# Reading a nanobody interface on a DUF2383 protein

The starting design is a 124-residue nanobody that sits against a mostly helical surface of its target, a DUF2383 domain-containing protein from Gammaproteobacteria. None of the binders here has been made or assayed, and all structures and outcomes are computed predictions.

Target sequence: MSETMENIVEKLNDLIEMDYDAISAYQAAIERLENPEYRDQLNVFMQDHENHIAVLSQIVCQEGGAPPEKGDLKKILTNGGVHIAQLAGDDGILKAMQLNEVMTNNLYEENVEEAFPEPVNSILQDHLADERRHKEWLETTLHHLHEPH

Starting binder: EVQLVESGGGLVQPGGSLRLSCAASRFSLSDALMYWVRQAPGKGLEWVSEISAITGTTKYPDSVKGRFTISRDNAKNTLYLQMNSLRPEDTAVYYCAAKELIYTNGILTLVDYRGQGTLVTVSS

In silico complex, binder last:
């Protein structure tokens, strides 16, 4: 427990980097999607990631750390992230976003399981709820695209 | 109202020791970043120690590291600053301060509190 608390800044910085990487992926997807409803929805999800960064950075600063100011592309490639720029069609783009959201969901779940002291634990649970909502929308939307009815 | 009341200041000779206390009311010390700042005559505020609410980690600038120790007693809701090997340069008004992190309805708000200070004079 105390060792986990000693690592909190490092773990929050990892989440901040992941949120930055998500924003980059969302920006690329929004630029390529043809359906305006998909573009609008992804823009809303991207705003959630921006808000996550703002809140987590405040905590990191209060704990005496220096929050990252950008993502880590090397981590995306190592973790099997999908590059939006090489995809065609809204179907493929949304599938790539779904896979990227799985990575973000997993990292948030791991940090919620750490049960950090409040207010951090409540913040991470709220952020995870956002990520689950993003993932669910993507899954539902892809299901409808692939089902005749 | 939240109150922070410092005590324990006074006149001490160089090389001496002094312990400052800060009694908190209307909030728990464990819910805030607690810290000490000082203001020497004619100068601005200088941070001199802190203790994290979240991790319990303590931090000090080089000017006081090894001589000052911050601690807290949650049962008494009191913050302490033990000052050893005091120097004339340590002469200042010392303020107890808190930064409370309030997370409500998805919004993180930081609220600052500061006491009225206690004078420490280090002089022959």
């Amino acid at each position: 427990m105390s060792e986990t608390m000693e690592n909190i800044v490092e773990k929050l910085n990892d989440l901040i980097e992941m949120d930055y990487d998500a924003i980059s992926a969302y920006q690329a997807a929004i630029e390529r999607l043809e359906n305006p409803e998909y573009r609008d929805q992804l823009n809303v999800f991207m705003q959630d990631h921006e808000n996550h960064i703002a809140v987590l950075s405040q905590i990191v600063c209060q704990e005496g750390g220096a929050p990252p100011e950008k993502g880590d592309l090397k981590k995306i490639l190592t973790n099997g992230g999908v590059h939006i720029a090489q995809l065609a069609g809204d179907d493929g783009i949304l599938k790539a976003m779904q896979l990227n959201e799985v990575m973000t969901n997993n990292l948030y779940e791991e940090n919620v399981e750490e049960a950090f002291p409040e207010p951090v634990n409540s913040i991470l649970q709220d952020h995870l709820a956002d990520e689950r909502r993003h993932k669910e929308w993507l899954e539902t939307t892809l299901h409808h695209l692939h089902e005749p009815h | 109202e939240v109150q922070l009341v410092e005590s324990g200041g006074g006149l001490v000779q160089p090389g001496g020791s002094l312990r400052l206390s800060c009694a908190a009311s209307r909030f728990s010390l464990s819910d805030a970043l607690m810290y000490w700042v000082r203001q020497a005559p004619g100068k601005g505020l200088e941070w001199v120690s802190e203790i994290s609410a979240i991790t319990g980690t303590t931090k000090y600038p080089d000017s006081v590291k090894g001589r000052f120790t911050i601690s807290r007693d949650n049962a008494k809701n009191t913050l302490y600053l033990q000052m050893n090997s005091l120097r004339p340069e340590d002469t200042a008004v010392y303020y107890c301060a808190a930064k409370e992190l309030i997370y409500t309805n998805g919004i993180l708000t930081l609220v600052d509190y500061r006491g009225q200070g206690t004078l420490v004079t280090v002089s022959s």

Numbering runs sequentially along each chain and follows no antibody scheme. In the binder's CDR2 loop, S52 hydrogen-bonds to target E63, I54 rests against target I59, E63 and P117, and T55 touches target M5. Binder K59 hydrogen-bonds to the backbone of target E63 and G64.

In the binder's CDR3, K99 and L110 meet target Q62, L101 touches target P119, and L108 lies along target V55, Q58 and I59. Binder Y103 covers target P119, S122, I123 and D126 and hydrogen-bonds to that aspartate. Each step edits the baseline, meaning the best design so far, and is compared with it.

## CDR2 at target E63, and the CDR3 tyrosine

Step 1 is S52→I/T55→D, and its predicted effect on binding is strongly negative. The variant has no reliable pose, so only the old contacts can guide us. Isoleucine puts a branched hydrocarbon where a small serine bonds to target E63, while aspartate brings a negative charge near target M5 and that same glutamate. Crowding and charge repulsion are both plausible, and the pair does not separate them.

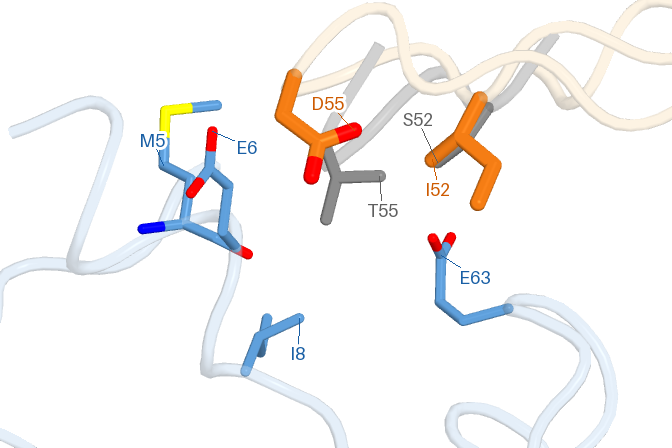
S52→I/T55→D laid onto the earlier pose near target M5, E6, I8 and E63, with old side chains gray, new ones orange and target residues blue. Only one of the repeated predictions is pictured each time, with dashes for its possible hydrogen bonds; only those that persist from model to model count as bonds in the text.

In step 2, the Y103→S variant is predicted to lose much of its affinity. Tyrosine spreads a broad ring over target P119, S122 and I123 and reaches target D126 with a hydrogen bond. Serine keeps a hydroxyl but has neither the surface nor the reach. That loss may explain why no convincing pose emerges.

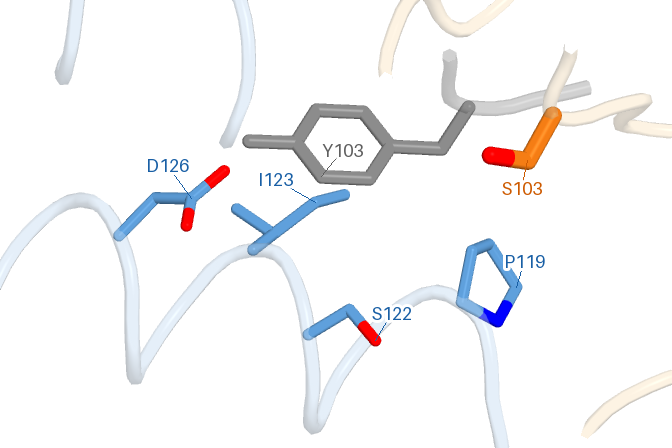
Y103→S laid onto the earlier pose, with target P119, S122, I123 and D126.

Step 3 makes I54→Y/Y103→R, and the computed consequence is roughly preserved binding. The nanobody, however, sits differently. Binder Y54 contacts target I59, Q62, E63, P119 and V120, with a hydrogen bond to Q62 and a backbone bond to E63. Binder R103 leaves the tyrosine's patch, bonding to target N51 and touching target A54. The new contacts may offset the lost ones, but the baseline stays.

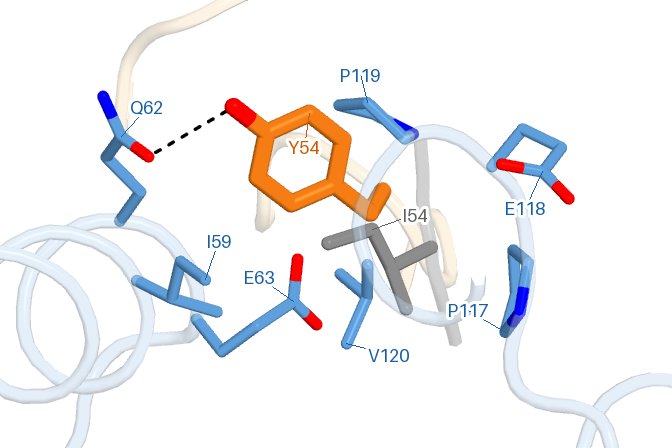
I54→Y among target I59, Q62, E63, P117, P119 and V120.

In step 4, predicted affinity after S52→A stands far above that of the baseline. Alanine gives up the hydrogen bond to target E63 and simply rests against it. The pose shifts: the backbones of binder I54 and T55 now bond to target E63, and binder L33 meets target Q62. In exchange, binder K59 loses its bond to the target E63 backbone, L101 leaves target P119, and L108 leaves target I59.

This edit comes alone, so it earns the credit. A small nonpolar side chain probably lets the loop settle where its backbone can engage the glutamate. A hydrogen bond can be worth giving up when a better arrangement replaces it. A52 is carried forward.

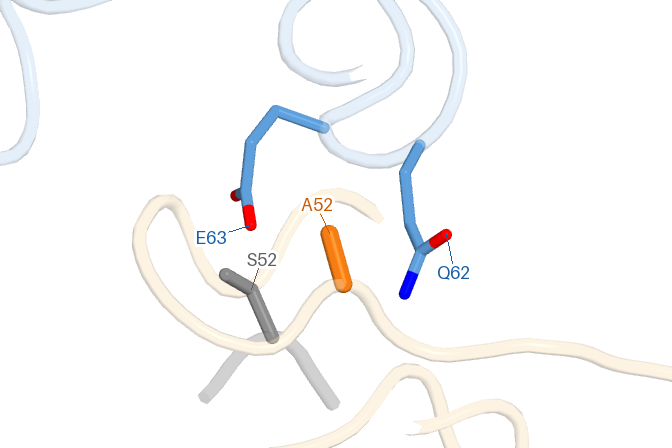
S52→A beside target Q62 and E63.

## Around target Q62 and along CDR3

Step 5 is L33→D/Y103→F, which in this model appears to leave the binder far worse at binding. No dependable pose results. Aspartate replaces the CDR1 leucine lying against target Q62, and burying a charge there could be costly. Phenylalanine keeps the ring at binder position 103 but lacks a hydroxyl to offer target D126. Either edit, or both, could be responsible.

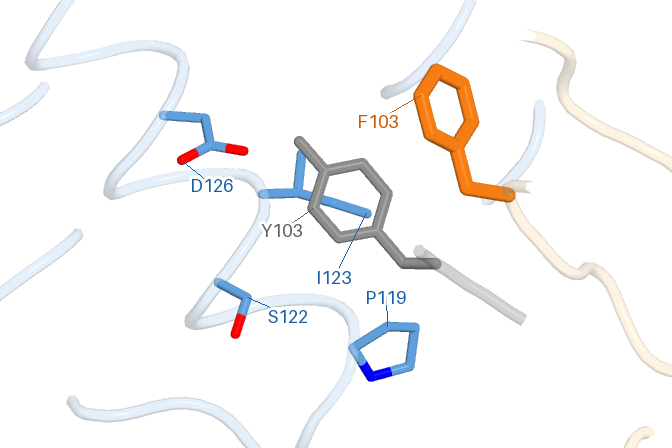
Y103→F laid onto the earlier pose, with target P119, S122, I123 and D126.

Under K99→L, step 6, predicted affinity goes down sharply. Binder K99 bonds to target Q62 through its backbone, which leucine could also do, yet the variant cannot be placed with confidence. The contact alone does not explain this. A branched, nonpolar side chain may be a poorer fit at the base of CDR3.

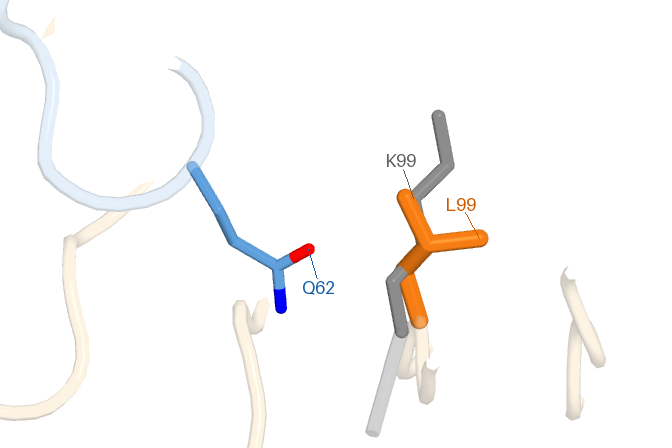
K99→L laid onto the earlier pose beside target Q62.

In step 7, the modelled effect of Y103→I is about neutral. The pose shifts, and isoleucine lies against target A54 and Q58, away from the tyrosine's patch. Binder L101 gains a backbone bond to target Q58, and L108 reaches target A54. Tyrosine thus seems replaceable when the loop finds compensating contacts. The baseline keeps Y103.

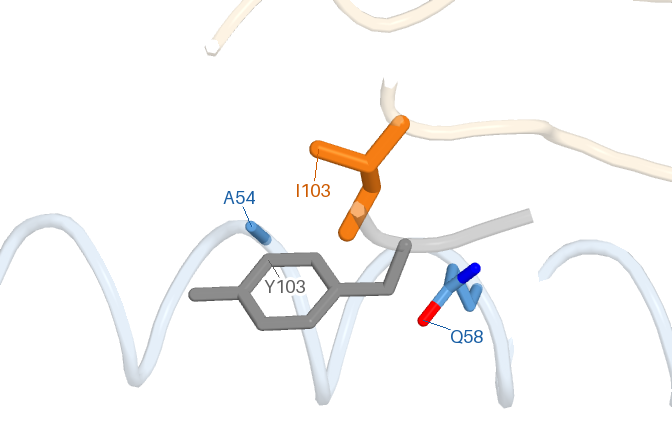
Y103→I near target A54 and Q58, with the old binder laid onto the new pose.

The Y103→E/L110→I variant of step 8 is expected to keep about the same affinity. Glutamate only grazes target A54, and binder position 110 goes from brushing target Q58 and Q62 to having no lasting contact. The pose shifts again, bringing binder T55 against target I8 and L108 against target A54. These gains may compensate, though they hardly account for the tyrosine's whole footprint. Neither edit is kept.

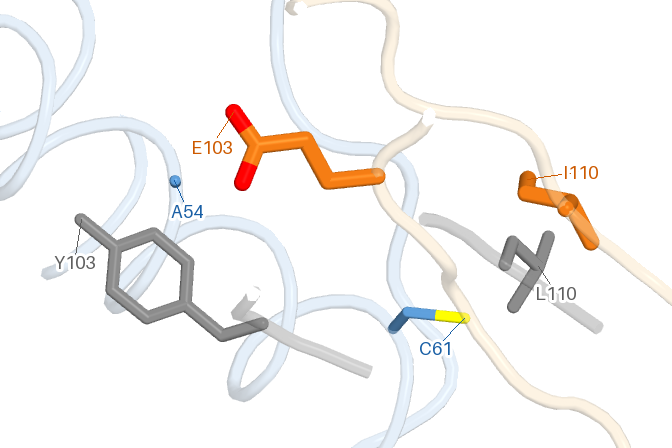
Y103→E/L110→I near target A54 and C61, with the old binder laid onto the new pose.

Step 9 makes K99→N/L101→I, with essentially preserved binding as the predicted consequence. Asparagine retains the backbone bond to target Q62 and adds one from its side chain, as amides readily do. Binder I101 touches target I59 and Q62 but lacks leucine's contact with target Q58. Elsewhere, binder L108 gains target V55, while T55 stops packing against target E63. The trades appear to cancel, and the baseline is unchanged.

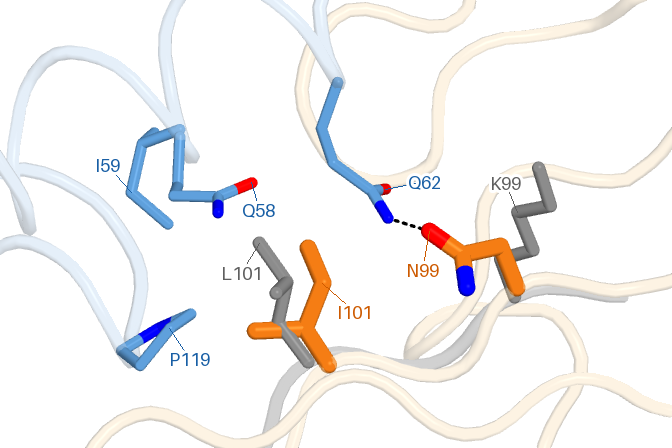
K99→N/L101→I with target Q58, I59, Q62 and P119.

## The flanks near target I8 and D126

In step 10, computed affinity after T55→N/V111→P stands above that of the baseline. Asparagine keeps the backbone-mediated bonds with target E63, loses threonine's bond to the glutamate side chain, and adds contact with target I8. Binder K99 now packs against target Q62, and L101 regains target P119.

Binder position 111 has no lasting target contact as either valine or proline. Proline restricts the backbone and might help by shaping CDR3, but its share cannot be isolated. Both edits enter the baseline.

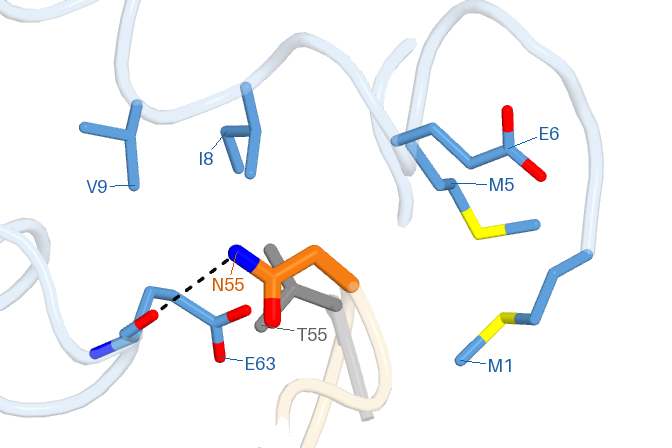
T55→N with target M5, I8, V9 and E63.

Step 11 is N55→T/G106→R, which in this model appears to leave the binder better at binding. Threonine returns, giving up target I8 and bonding to target E63 through both backbone and side chain. Where glycine scarcely reaches target D126, arginine lies against it, bonds to its backbone, and forms salt bridges with target D126 and D130. Binder L101 also picks up target I59.

A long cation suits two acids one helical turn apart, so arginine is the likelier contributor, although the edits are not tested separately. Both are carried forward.

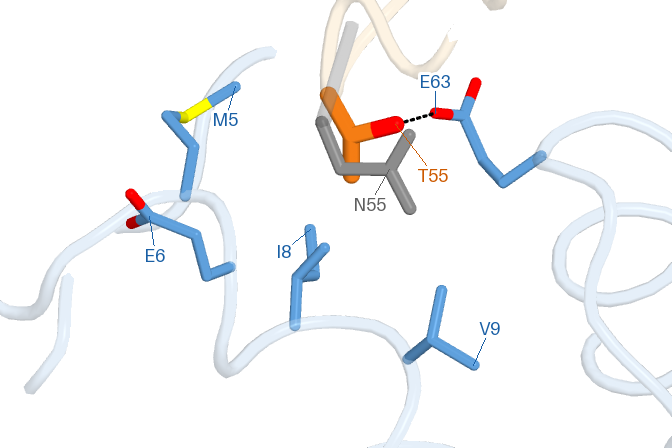
N55→T with target M5, I8, V9 and E63.

Under I54→K/Y103→M, step 12, expected affinity goes down steeply, and the variant has no trustworthy pose. Baseline I54 sits against target M5, I8, E63 and P117. Apart from the glutamate, this is a nonpolar setting that may accommodate lysine's charge poorly. Methionine, meanwhile, lacks tyrosine's ring and its bond to target D126. Since position 103 tolerates some replacements, suspicion leans toward the lysine, without proof.

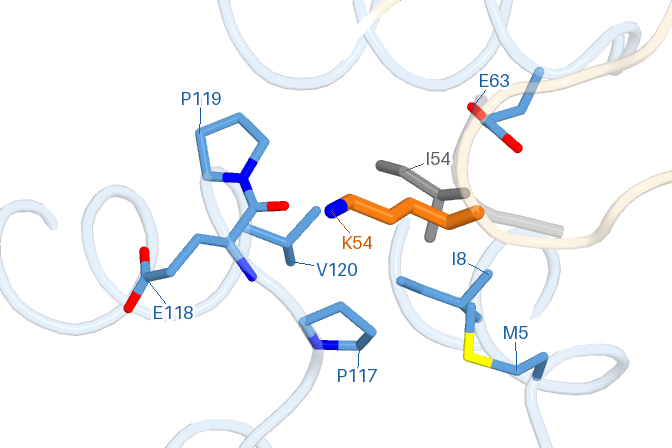
I54→K laid onto the earlier pose among target M5, I8, E63 and P117.

In step 13, the predicted effect of A52→G/R106→K is strongly negative. Glycine all but loses alanine's contact with target E63 and may loosen CDR2. Lysine still touches target D126, but the salt bridges and backbone bond are gone, and its charge lies close to the positive target R133. Binder L110 gains contact with target Q58, which is evidently not enough. Both edits look conservative, yet each removes a specific interaction.

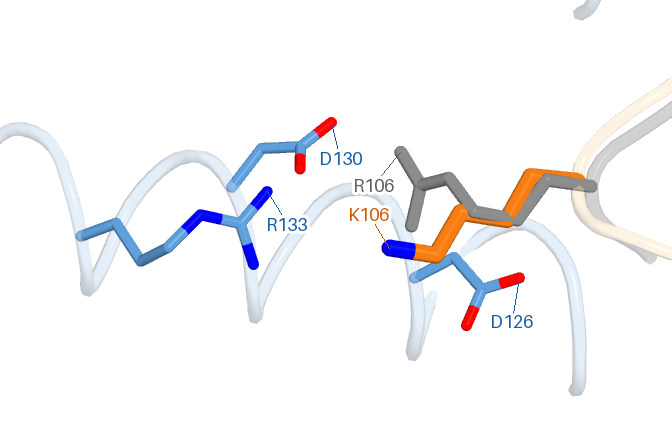
R106→K with target D126, D130 and R133.

## Along the target helix from V55 to E63

The I54→L/L108→Y variant of step 14 is computed to lose a great deal of affinity. Its pose is too uncertain to read. Leucine keeps isoleucine's size but moves the branch point, which could spoil the fit against target M5, I8 and P117. Tyrosine may be too bulky where binder L108 lies along target V55, Q58 and I59. Shape could matter at either site.

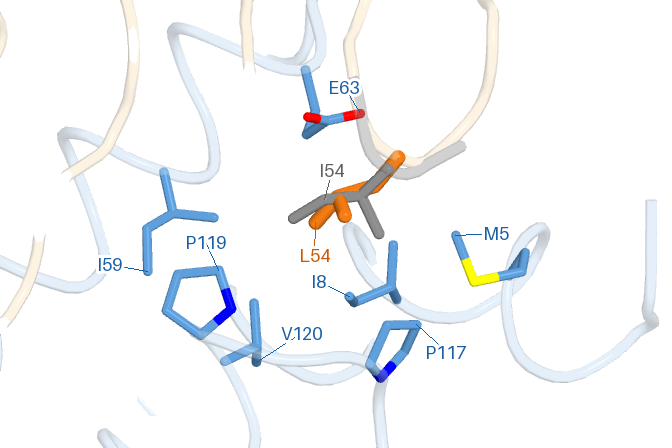
I54→L among target M5, I8, I59, E63 and P117.

Step 15 makes L33→H/T55→K, and the modelled consequence is greatly weakened binding, again without a credible pose. Histidine puts a polar ring where leucine meets target Q62. Lysine might seem a natural partner for target E63, but it removes the short hydroxyl side chain that bonds there. Close geometry may count for more than opposite charge, though the histidine could equally be at fault.

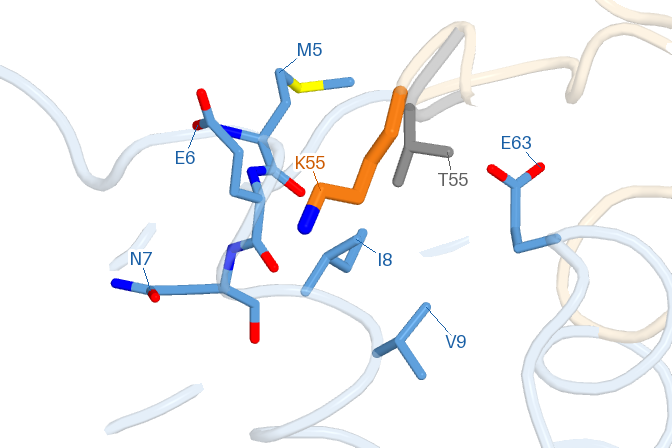
T55→K laid onto the earlier pose near target M5, E6, I8 and E63.

In step 16, predicted affinity after K99→L/L110→Y stands below that of the baseline. Binder L99 still touches target Q62 but loses the backbone bond. Binder Y110 rests on target Q58, which leucine only brushes, while L101 loses target P119. The result agrees with step 6 in disfavoring L99. The milder drop cannot be assigned to tyrosine, because the baseline also differs.

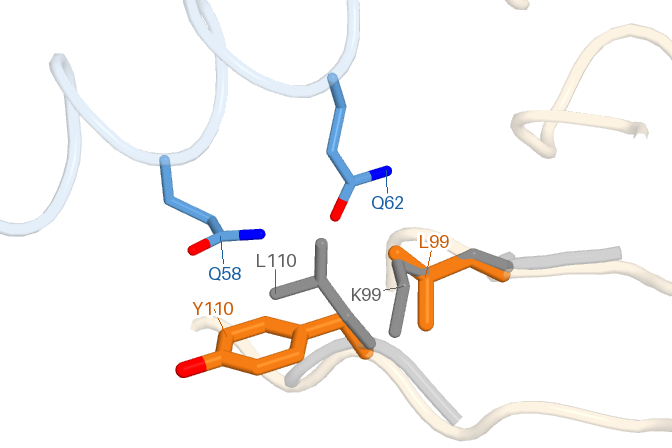
K99→L/L110→Y with target Q58 and Q62.

## The whole interface

The best design overall comes from step 11. It differs from the start by S52→A/G106→R/V111→P, is predicted to bind far better, and has a confidently modelled interface.

Final binder: EVQLVESGGGLVQPGGSLRLSCAASRFSLSDALMYWVRQAPGKGLEWVSEIAAITGTTKYPDSVKGRFTISRDNAKNTLYLQMNSLRPEDTAVYYCAAKELIYTNRILTLPDYRGQGTLVTVSS

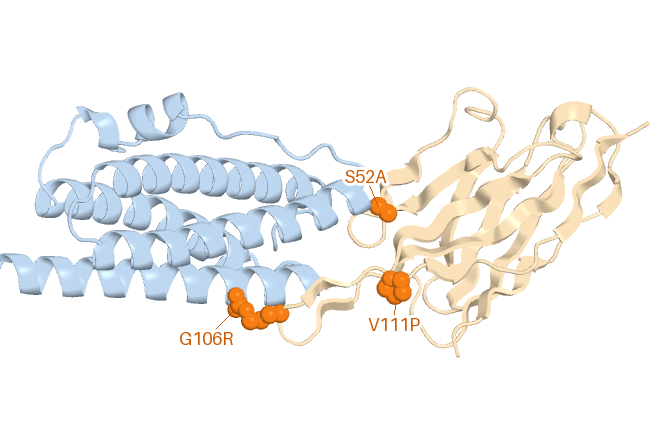
The final complex, with the target pale blue, the binder pale orange and the side chains that differ from the start as orange spheres.

The predictions favor a binder that holds target E63 with the CDR2 backbone at positions 53 to 55. The clearest preference is for alanine at binder position 52. Beside it, the best design has a nonpolar isoleucine at 54 and a short polar residue at 55, where both threonine and asparagine appear in improved variants. Binder K59 adds a bond to the backbone of target G64.

Around target Q62, the favored binder has leucine at 33, an aliphatic residue at 101, and lysine or perhaps asparagine at 99, while L108 covers the adjoining helix surface. Arginine at binder position 106 matches target D126 and D130. Binder Y103 covers the patch from target P119 to D126, although some replacements break even in an altered pose. Any benefit from binder P111 is probably indirect.

The predictions argue most directly against leucine at binder position 99 and, in the starting design, serine at 103. With less certainty, because the edits come in pairs, they also disfavor isoleucine or glycine at 52, aspartate or histidine at 33, charges at 54 or 55, leucine at 54, lysine at 106 and a bulky ring at 108.